# Side-chain changes in a nanobody against a Listeria IrrE-like protein

The starting design is a nanobody that lays its three CDR loops and part of its framework across helices and strands of an IrrE N-terminal-like domain-containing protein from Listeria.

Target: MWVKKEVADLINKHGTNEPVELCDILGILLISWDMHEDMNGIYKYLRRNKLIYYNNRLPEHRVRFVIAHELAHAILHPNSNAAYLRNTSWTMLSKAEKQAHEFATYLLIHGINRSDYETKKNLLRAIGIPMEMERFI

Starting nanobody: QVQLQESGGGLVQAGGSLRLSCAASGSITTFRHMGWYRQAPGKQREFVAISGNRNTVYAGSVKGRFTISRDNAKNTVYLQMNSLEPEDTAVYYCNVNIRGQQYWGQGTQVTVSA

Here is the predicted structure of the unmutated complex.
């Protein structure tokens, strides 16, 4: 509930739901980084810099979601470091990681007419959102 | 689409300087996150420096020696490399990220001899 409101407020304030554009507006730097295949991305706060590292091995269609997930940490958990791991089951995720998933999903689906898609899975696939996020739509 | 062209690489002795340029052209209205990466033989490509809207960040190994700058009117980013060391030898790549889509240049070779 409150995560969805935070997303709506963010979009309303800056006039975009694009994660890369929001990072630019907010002064959050995006760095391509060679990481272990089990990692998607990392958010770090270091010497007044908010940094998002995304794995240089990500499939092209997933980069937007990973950046949106890390942007969630910059907005919701700005003073904490966080790592987004691949293949972590939902029950094993921290509250902060669940919130970041929720944030990223709401951010990317903002303004989309769900009736344009035959199934929830088709919508997620079209936008590049992981299938596990079906729980939020 | 977006095309990136690096230039300015070459052979230089340790302690020397080089200035790299990356000119961007094509269907781009605004460059957002432009940066430099490098790849040494047998190693993975690694981050060097990035220029955002208001701030810059450098890899620890180059901080204080390298300076990134931008000329938005020319859609060009620069990397001034001072106090070069043999460990800086690599192909240097320019990168821009547009809505999650990555664009890379062909690379320019930098070789630092002892």
């Amino acid at each position: 509930m409150w995560v969805k409101k935070e997303v709506a407020d963010l979009i309303n304030k800056h006039g975009t739901n694009e994660p890369v554009e929001l990072c630019d507006i907010l002064g959050i730097l995006l760095i391509s980084w060679d990481m272990h295949e089990d990692m998607n991305g990392i958010y770090k706060y270091l010497r007044r810099n908010k940094l998002i590292y995304y794995n240089n091995r990500l499939p092209e269609h997933r980069v937007r979601f990973v950046i949106a997930h890390e942007l969630a940490h910059a907005i919701l958990h700005p003073n904490s470091n966080a790592a987004y791991l691949r293949n972590t089951s939902w029950t094993m995720l921290s509250k902060a990681e669940k919130q970041a998933h929720e944030f990223a999903t709401y951010l990317l689906i903002h303004g989309i007419n769900r009736s344009d898609y035959e199934t929830k899975k088709n919508l997620l696939r079209a936008i590049g959102i992981p299938m596990e996020m079906e729980r939020f739509i | 689409q977006v095309q990136l062209q690096e230039s300015g690489g070459g052979l230089v002795q340790a302690g020397g300087s080089l200035r790299l340029s990356c000119a961007a052209s094509g269907s781009i209205t605004t460059f957002r996150h432009m940066g430099w990466y490098r790849q040494a033989p047998g190693k993975q490509r690694e981050f060097v420096a990035i220029s955002g809207n208001r701030n810059t960040v450098y890899a620890g190994s180059v901080k204080g020696r390298f300076t990134i700058s931008r000329d938005n009117a020319k859609n060009t980013v620069y990397l001034q490399m001072n106090s070069l060391e043999p460990e800086d030898t690599a192909v240097y790549y320019c990168n821009v990220n547009i809505r999650g889509q990555q664009y890379w240049g062909q690379g320019t070779q930098v070789t630092v001899s002892a």

Residues are numbered sequentially along each chain, without an antibody scheme. In CDR1, R32 forms a salt bridge with target D24, and H33 rests against target C23, D24 and L30. CDR2 covers target L29, while framework Y37 and F47 meet the target strand from I31 to W33. In CDR3, N97 and Q102 hydrogen-bond to target Y54, and R99 pairs with target E21. Every structure and outcome here comes from computation rather than measurement.

Each design is compared with the baseline, the best design so far.

1. What does G100P in CDR3 do? Predicted binding is far weaker. G100 only grazes target V20 and V63, and the proline design has no reliable placement on the target. With so little contact to lose, a plausible cause is that proline's ring restricts the shape of the loop.

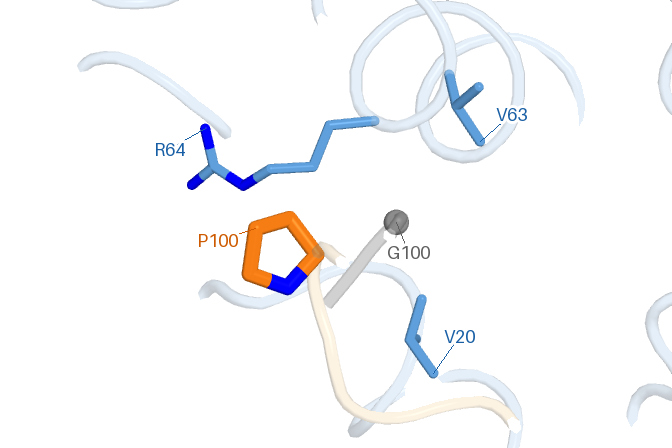
G100P laid onto the earlier design's pose, with the old residue gray, the new one orange and target V20, V63 and R64 blue. Here and below, any dashes link polar atoms that lie close in one sampled model; a bond that most other predictions lack is treated as absent in the text.

2. How does H33N+N53G, in CDR1 and CDR2, fare? It is a poorer predicted binder. In the baseline, both H33 and N53 lie against target D24, with H33 also reaching target C23 and L30. Smaller residues may give up that packing, but the new pose is too uncertain to tell.

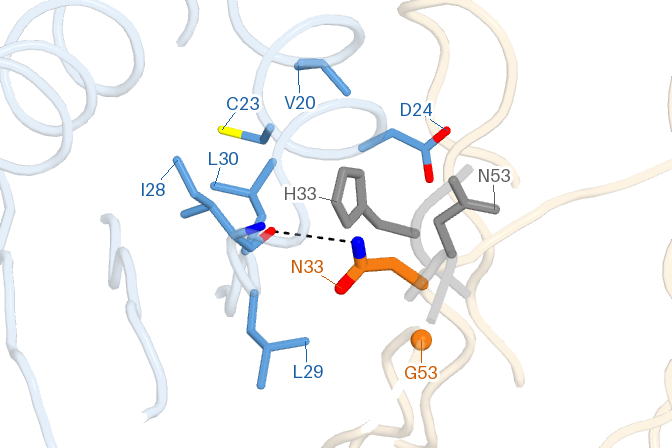
H33N+N53G with target C23, D24 and I28 to L30.

3. What follows from N53P+V57L in CDR2? The modelled interaction gets weaker. P53 keeps the contact with target D24, while L57 trades target L29 and N49 for L51. Binder H33 gains a hydrogen bond to target D24, but binder N55 loses its bond to target N49. Either substitution could be unsettling CDR2.

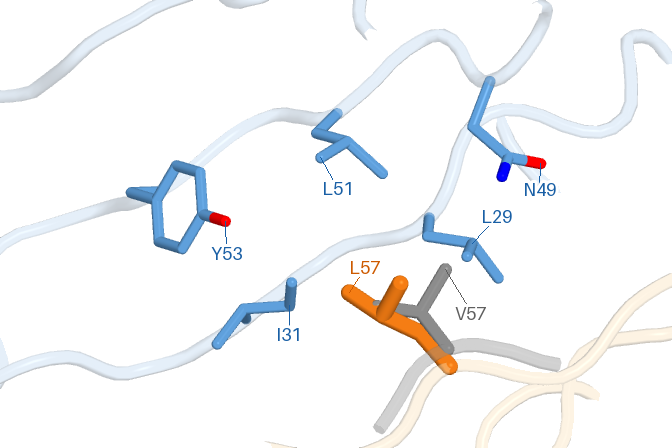
V57L with target L29, I31, N49 and L51.

4. Does N95D+R99S in CDR3 help or hurt? This design is predicted to bind more weakly. N95 only brushes target Y54, whereas R99 lies along target E18 and pairs with target E21. No dependable pose emerges, but removing a positive charge and adding a negative one probably suits this acidic surface poorly.

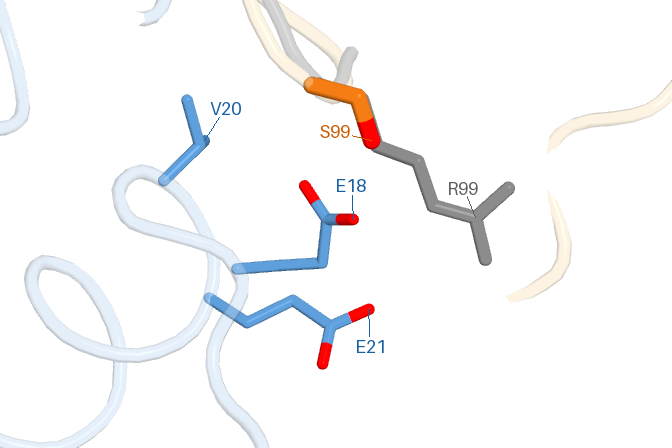
R99S with target E18, V20 and E21.

5. What happens with N97L in CDR3? The modelled interaction gets stronger, and this design becomes the baseline. Asparagine's hydrogen bond to target Y54 gives way to leucine packing against target V20, L30 and Y54. Covering this largely nonpolar patch appears to be worth more than the polar bond.

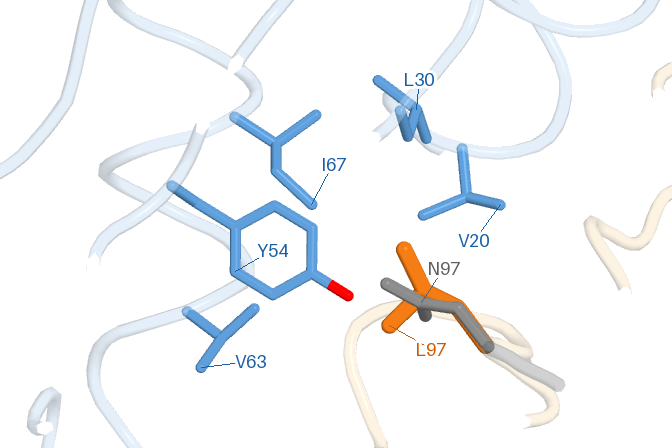
N97L with target V20, L30, Y54, V63 and I67.

6. How does N53R+V57A in CDR2 compare? It is predicted to bind more tightly, and both substitutions are carried forward. R53 keeps asparagine's packing and backbone hydrogen bond with target D24 and adds a salt bridge to it. V57 rests on target L29, whereas A57 only skims target L29 and L51. The charge pairing is a plausible contributor, though neither substitution is tested alone.

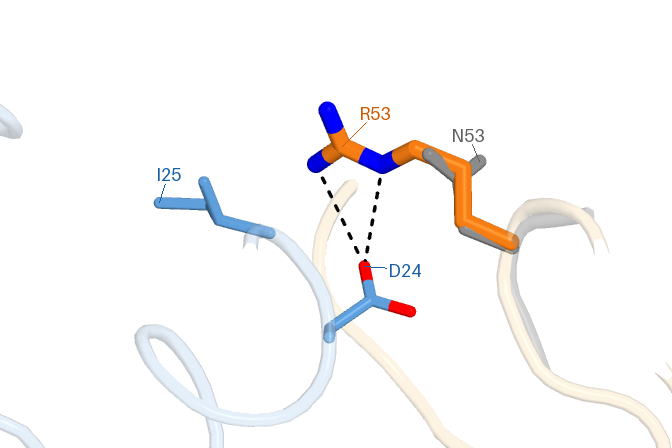
N53R with target D24 and I25.

7. What is the effect of H33Q+T56A, in CDR1 and CDR2? Predicted binding is stronger, and both join the baseline. Q33 gives up much of histidine's packing but keeps the hydrogen bond to the backbone of target I28 and adds another at target L30. Its amide can both donate and accept, which suits exposed backbone. A56 bonds through its own backbone to target N49, which T56 hardly reaches. Binder R32 gains a salt bridge with target E21, while binder R53 and R54 lose hydrogen bonds involving backbone. The credit cannot be divided between the substitutions.

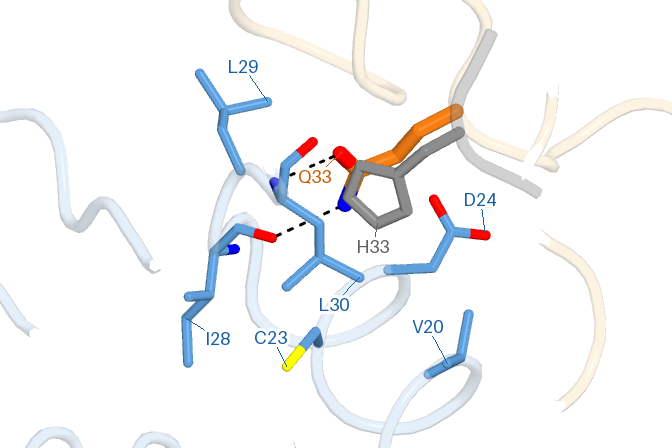
H33Q with target C23, D24 and I28 to L30.

8. Where does F31Y+N55D, in CDR1 and CDR2, lead? The modelled interaction gets much weaker. F31 has only a glancing contact with target D24, and Y31 has no lasting one. D55 still touches target N49 but lacks asparagine's hydrogen bonds to that residue and the target G27 backbone, along with its packing on target L29. Aspartate's side chain cannot donate hydrogen bonds, which may explain part of the loss.

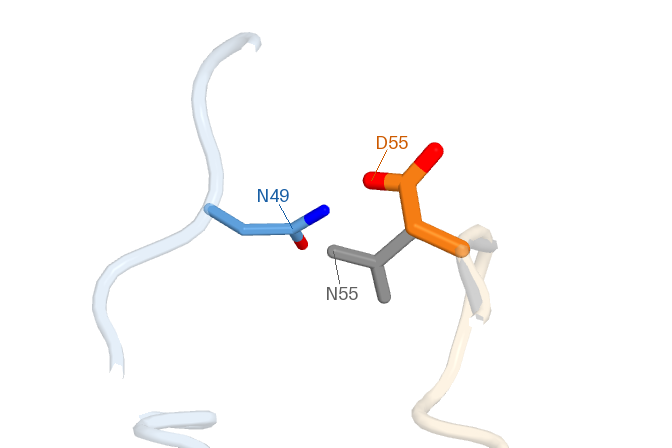
N55D beside target N49, with the old binder laid onto the new pose.

9. What about R32F+L97A, in CDR1 and CDR3? The result is a poorer predicted binder. F32 makes a backbone hydrogen bond to target D24 but cannot replace arginine's salt bridge with target E21. A97 scarcely reaches target V20 and loses target Y54. Either loss could outweigh the new packing by binder F31 and Q33.

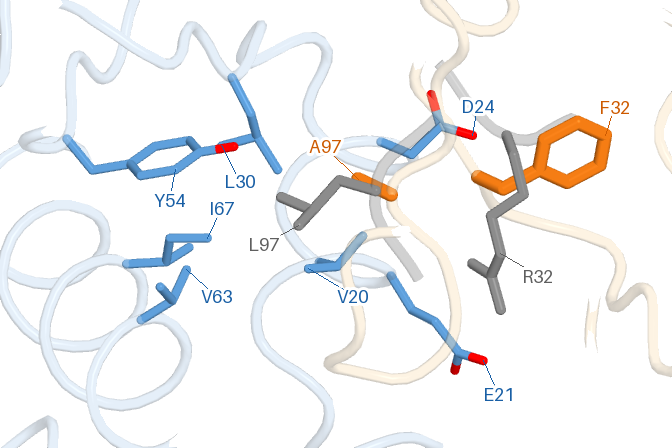
R32F+L97A with target V20, E21, D24 and Y54.

10. How does the design respond to F31A+A56T, in CDR1 and CDR2? It is predicted to bind far more weakly. A31 loses a faint contact with target D24, and restoring T56 removes the backbone bond to target N49. Binder R32 also lets go of target E21, and binder L97 of target Y54. This suggests a wider shift of the interface, which either substitution might cause.

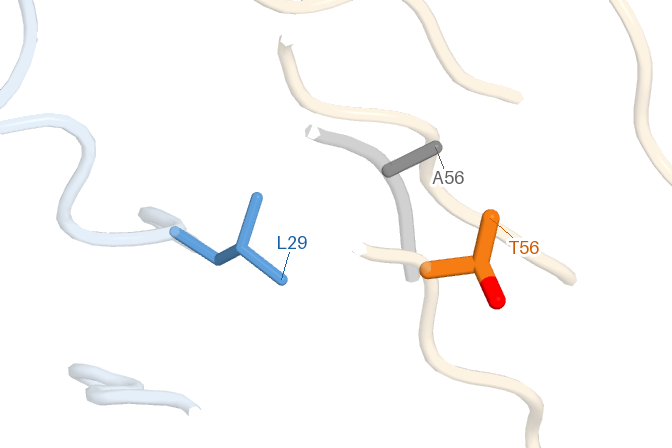
A56T with target L29.

11. What comes of G52F+Q101Y, in CDR2 and CDR3? Predicted binding is much weaker. F52 presses on target L29, which glycine merely grazes, but binder I50 loses target L29 and I31, perhaps crowded out by the ring. Q101 hydrogen-bonds to target E60 in the baseline, whereas Y101 finds no stable partner.

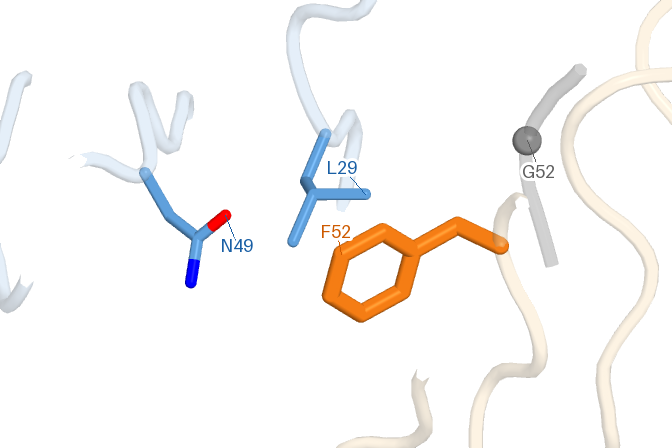
G52F with target L29 and N49.

12. How does S51N+G100A, in CDR2 and CDR3, turn out? Predicted binding is essentially unchanged, and the baseline stays. N51 loses serine's marginal contact with target L29, while A100 settles against target V63 and R64, which glycine only brushes. Binder Q101 loses its bond to target E60, and hydrogen bonds appear at target D24 and I25. The gains and losses may cancel.

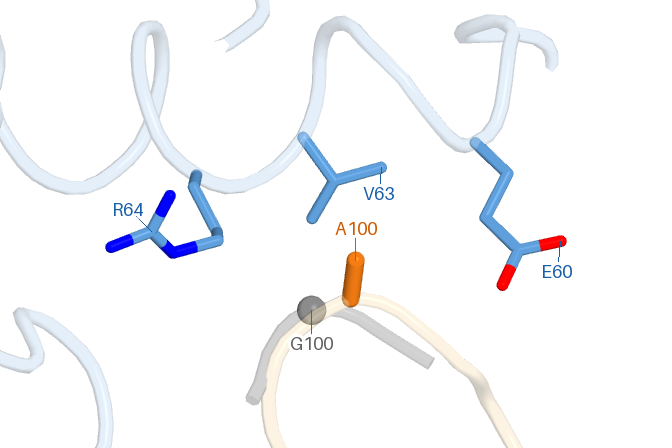
G100A with target E60, V63 and R64.

13. What does L97S in CDR3 bring? The modelled interaction gets weaker. Small, polar serine hardly reaches target V20 and Y54, where leucine packs. Binder R32 also loses its salt bridge with target E21, and binder N55 its bond to target N49. This lone substitution supports the inference that position 97 needs nonpolar bulk.

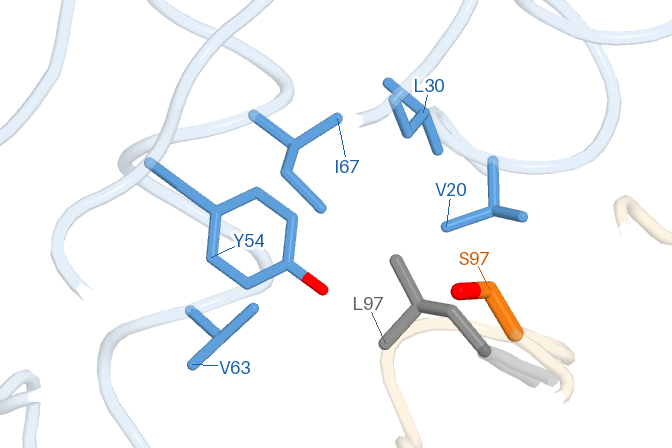
L97S with target V20, L30 and Y54.

14. Which way does Q33Y+A57Q, in CDR1 and CDR2, go? It makes a far poorer predicted binder. Y33 spreads over target V20, C23, D24, L29 and L30 and bonds to the target backbone, though no longer at L30 as glutamine does. Q57 packs against target I31 and L51, where alanine makes little contact. Binder N55 and Q101 lose their bonds to target N49 and E60, respectively. With so much contact gained, the contacts do not readily explain the size of the drop.

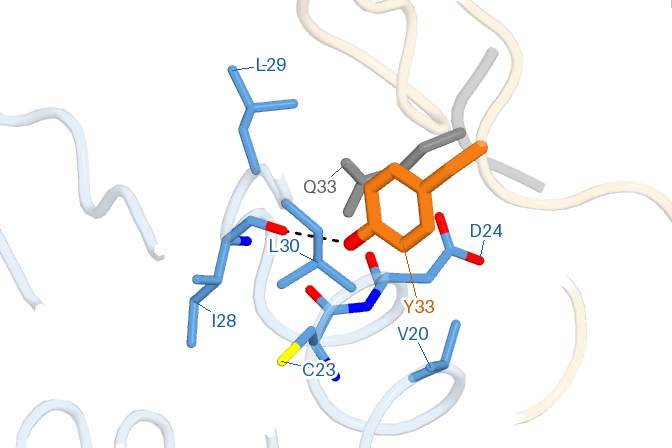
Q33Y with target V20, C23, D24 and I28 to L30.

15. How does N55R+G100V, in CDR2 and CDR3, perform? It is predicted to bind more weakly. R55 keeps its contacts with target L29 and N49 but bonds to the target backbone at R48 instead of G27. V100 leans on target R64, which glycine only skims. Binder R32 loses its salt bridge with target E21, so the larger side chains may be nudging the nanobody out of position.

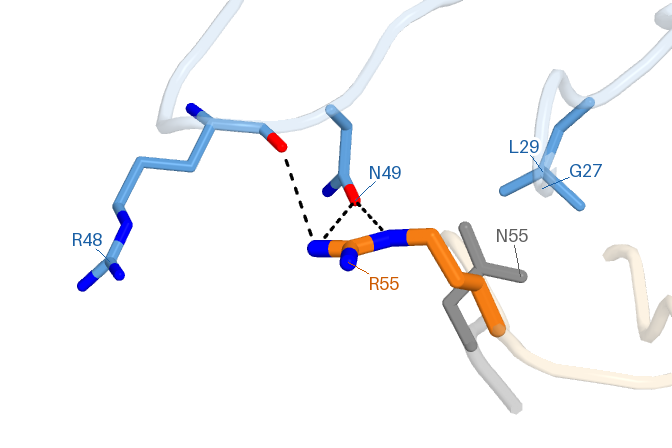
N55R with target G27, L29, R48 and N49.

The best design overall is design 7, which carries H33Q+N53R+T56A+V57A+N97L. Its interface is modelled with confidence, and it is predicted to bind far more tightly than the start.

Final nanobody: QVQLQESGGGLVQAGGSLRLSCAASGSITTFRQMGWYRQAPGKQREFVAISGRRNAAYAGSVKGRFTISRDNAKNTVYLQMNSLEPEDTAVYYCNVLIRGQQYWGQGTQVTVSA

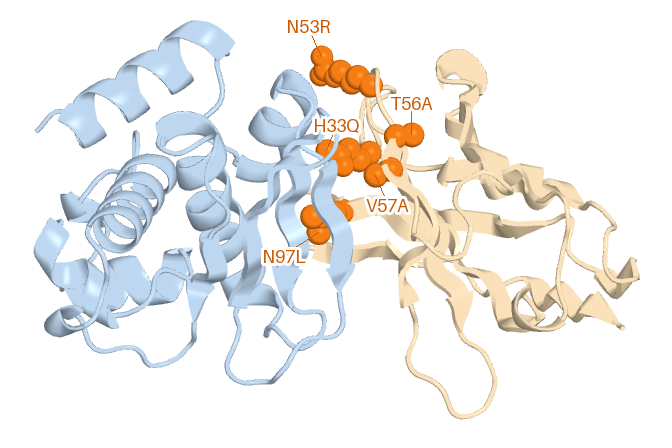
The whole final complex, with the target pale blue, the binder pale orange and side chains that differ from the start as orange spheres.

Against this target, the predictions most clearly favor a nonpolar side chain such as leucine at binder position 97, covering target V20 and Y54. Evidence at most other positions comes from paired substitutions and is less certain. It favors arginines at binder positions 32, 53 and 99, facing target E21, D24 and E18, although R53 only packs in the final model. It also favors amides at binder positions 33, 55 and 101, which hydrogen-bond to the target's backbone, N49 and E60. Binder Y37, F47, I50 and Q102 hold the target strands in the final model but are never varied.

The predictions lean toward keeping binder positions 52, 56, 57 and 100 small. They argue against proline at 100 and small or polar residues at 97 and, more tentatively, against tyrosine at 33, aspartate at 55 and removing positive charge opposite the target's acidic patch.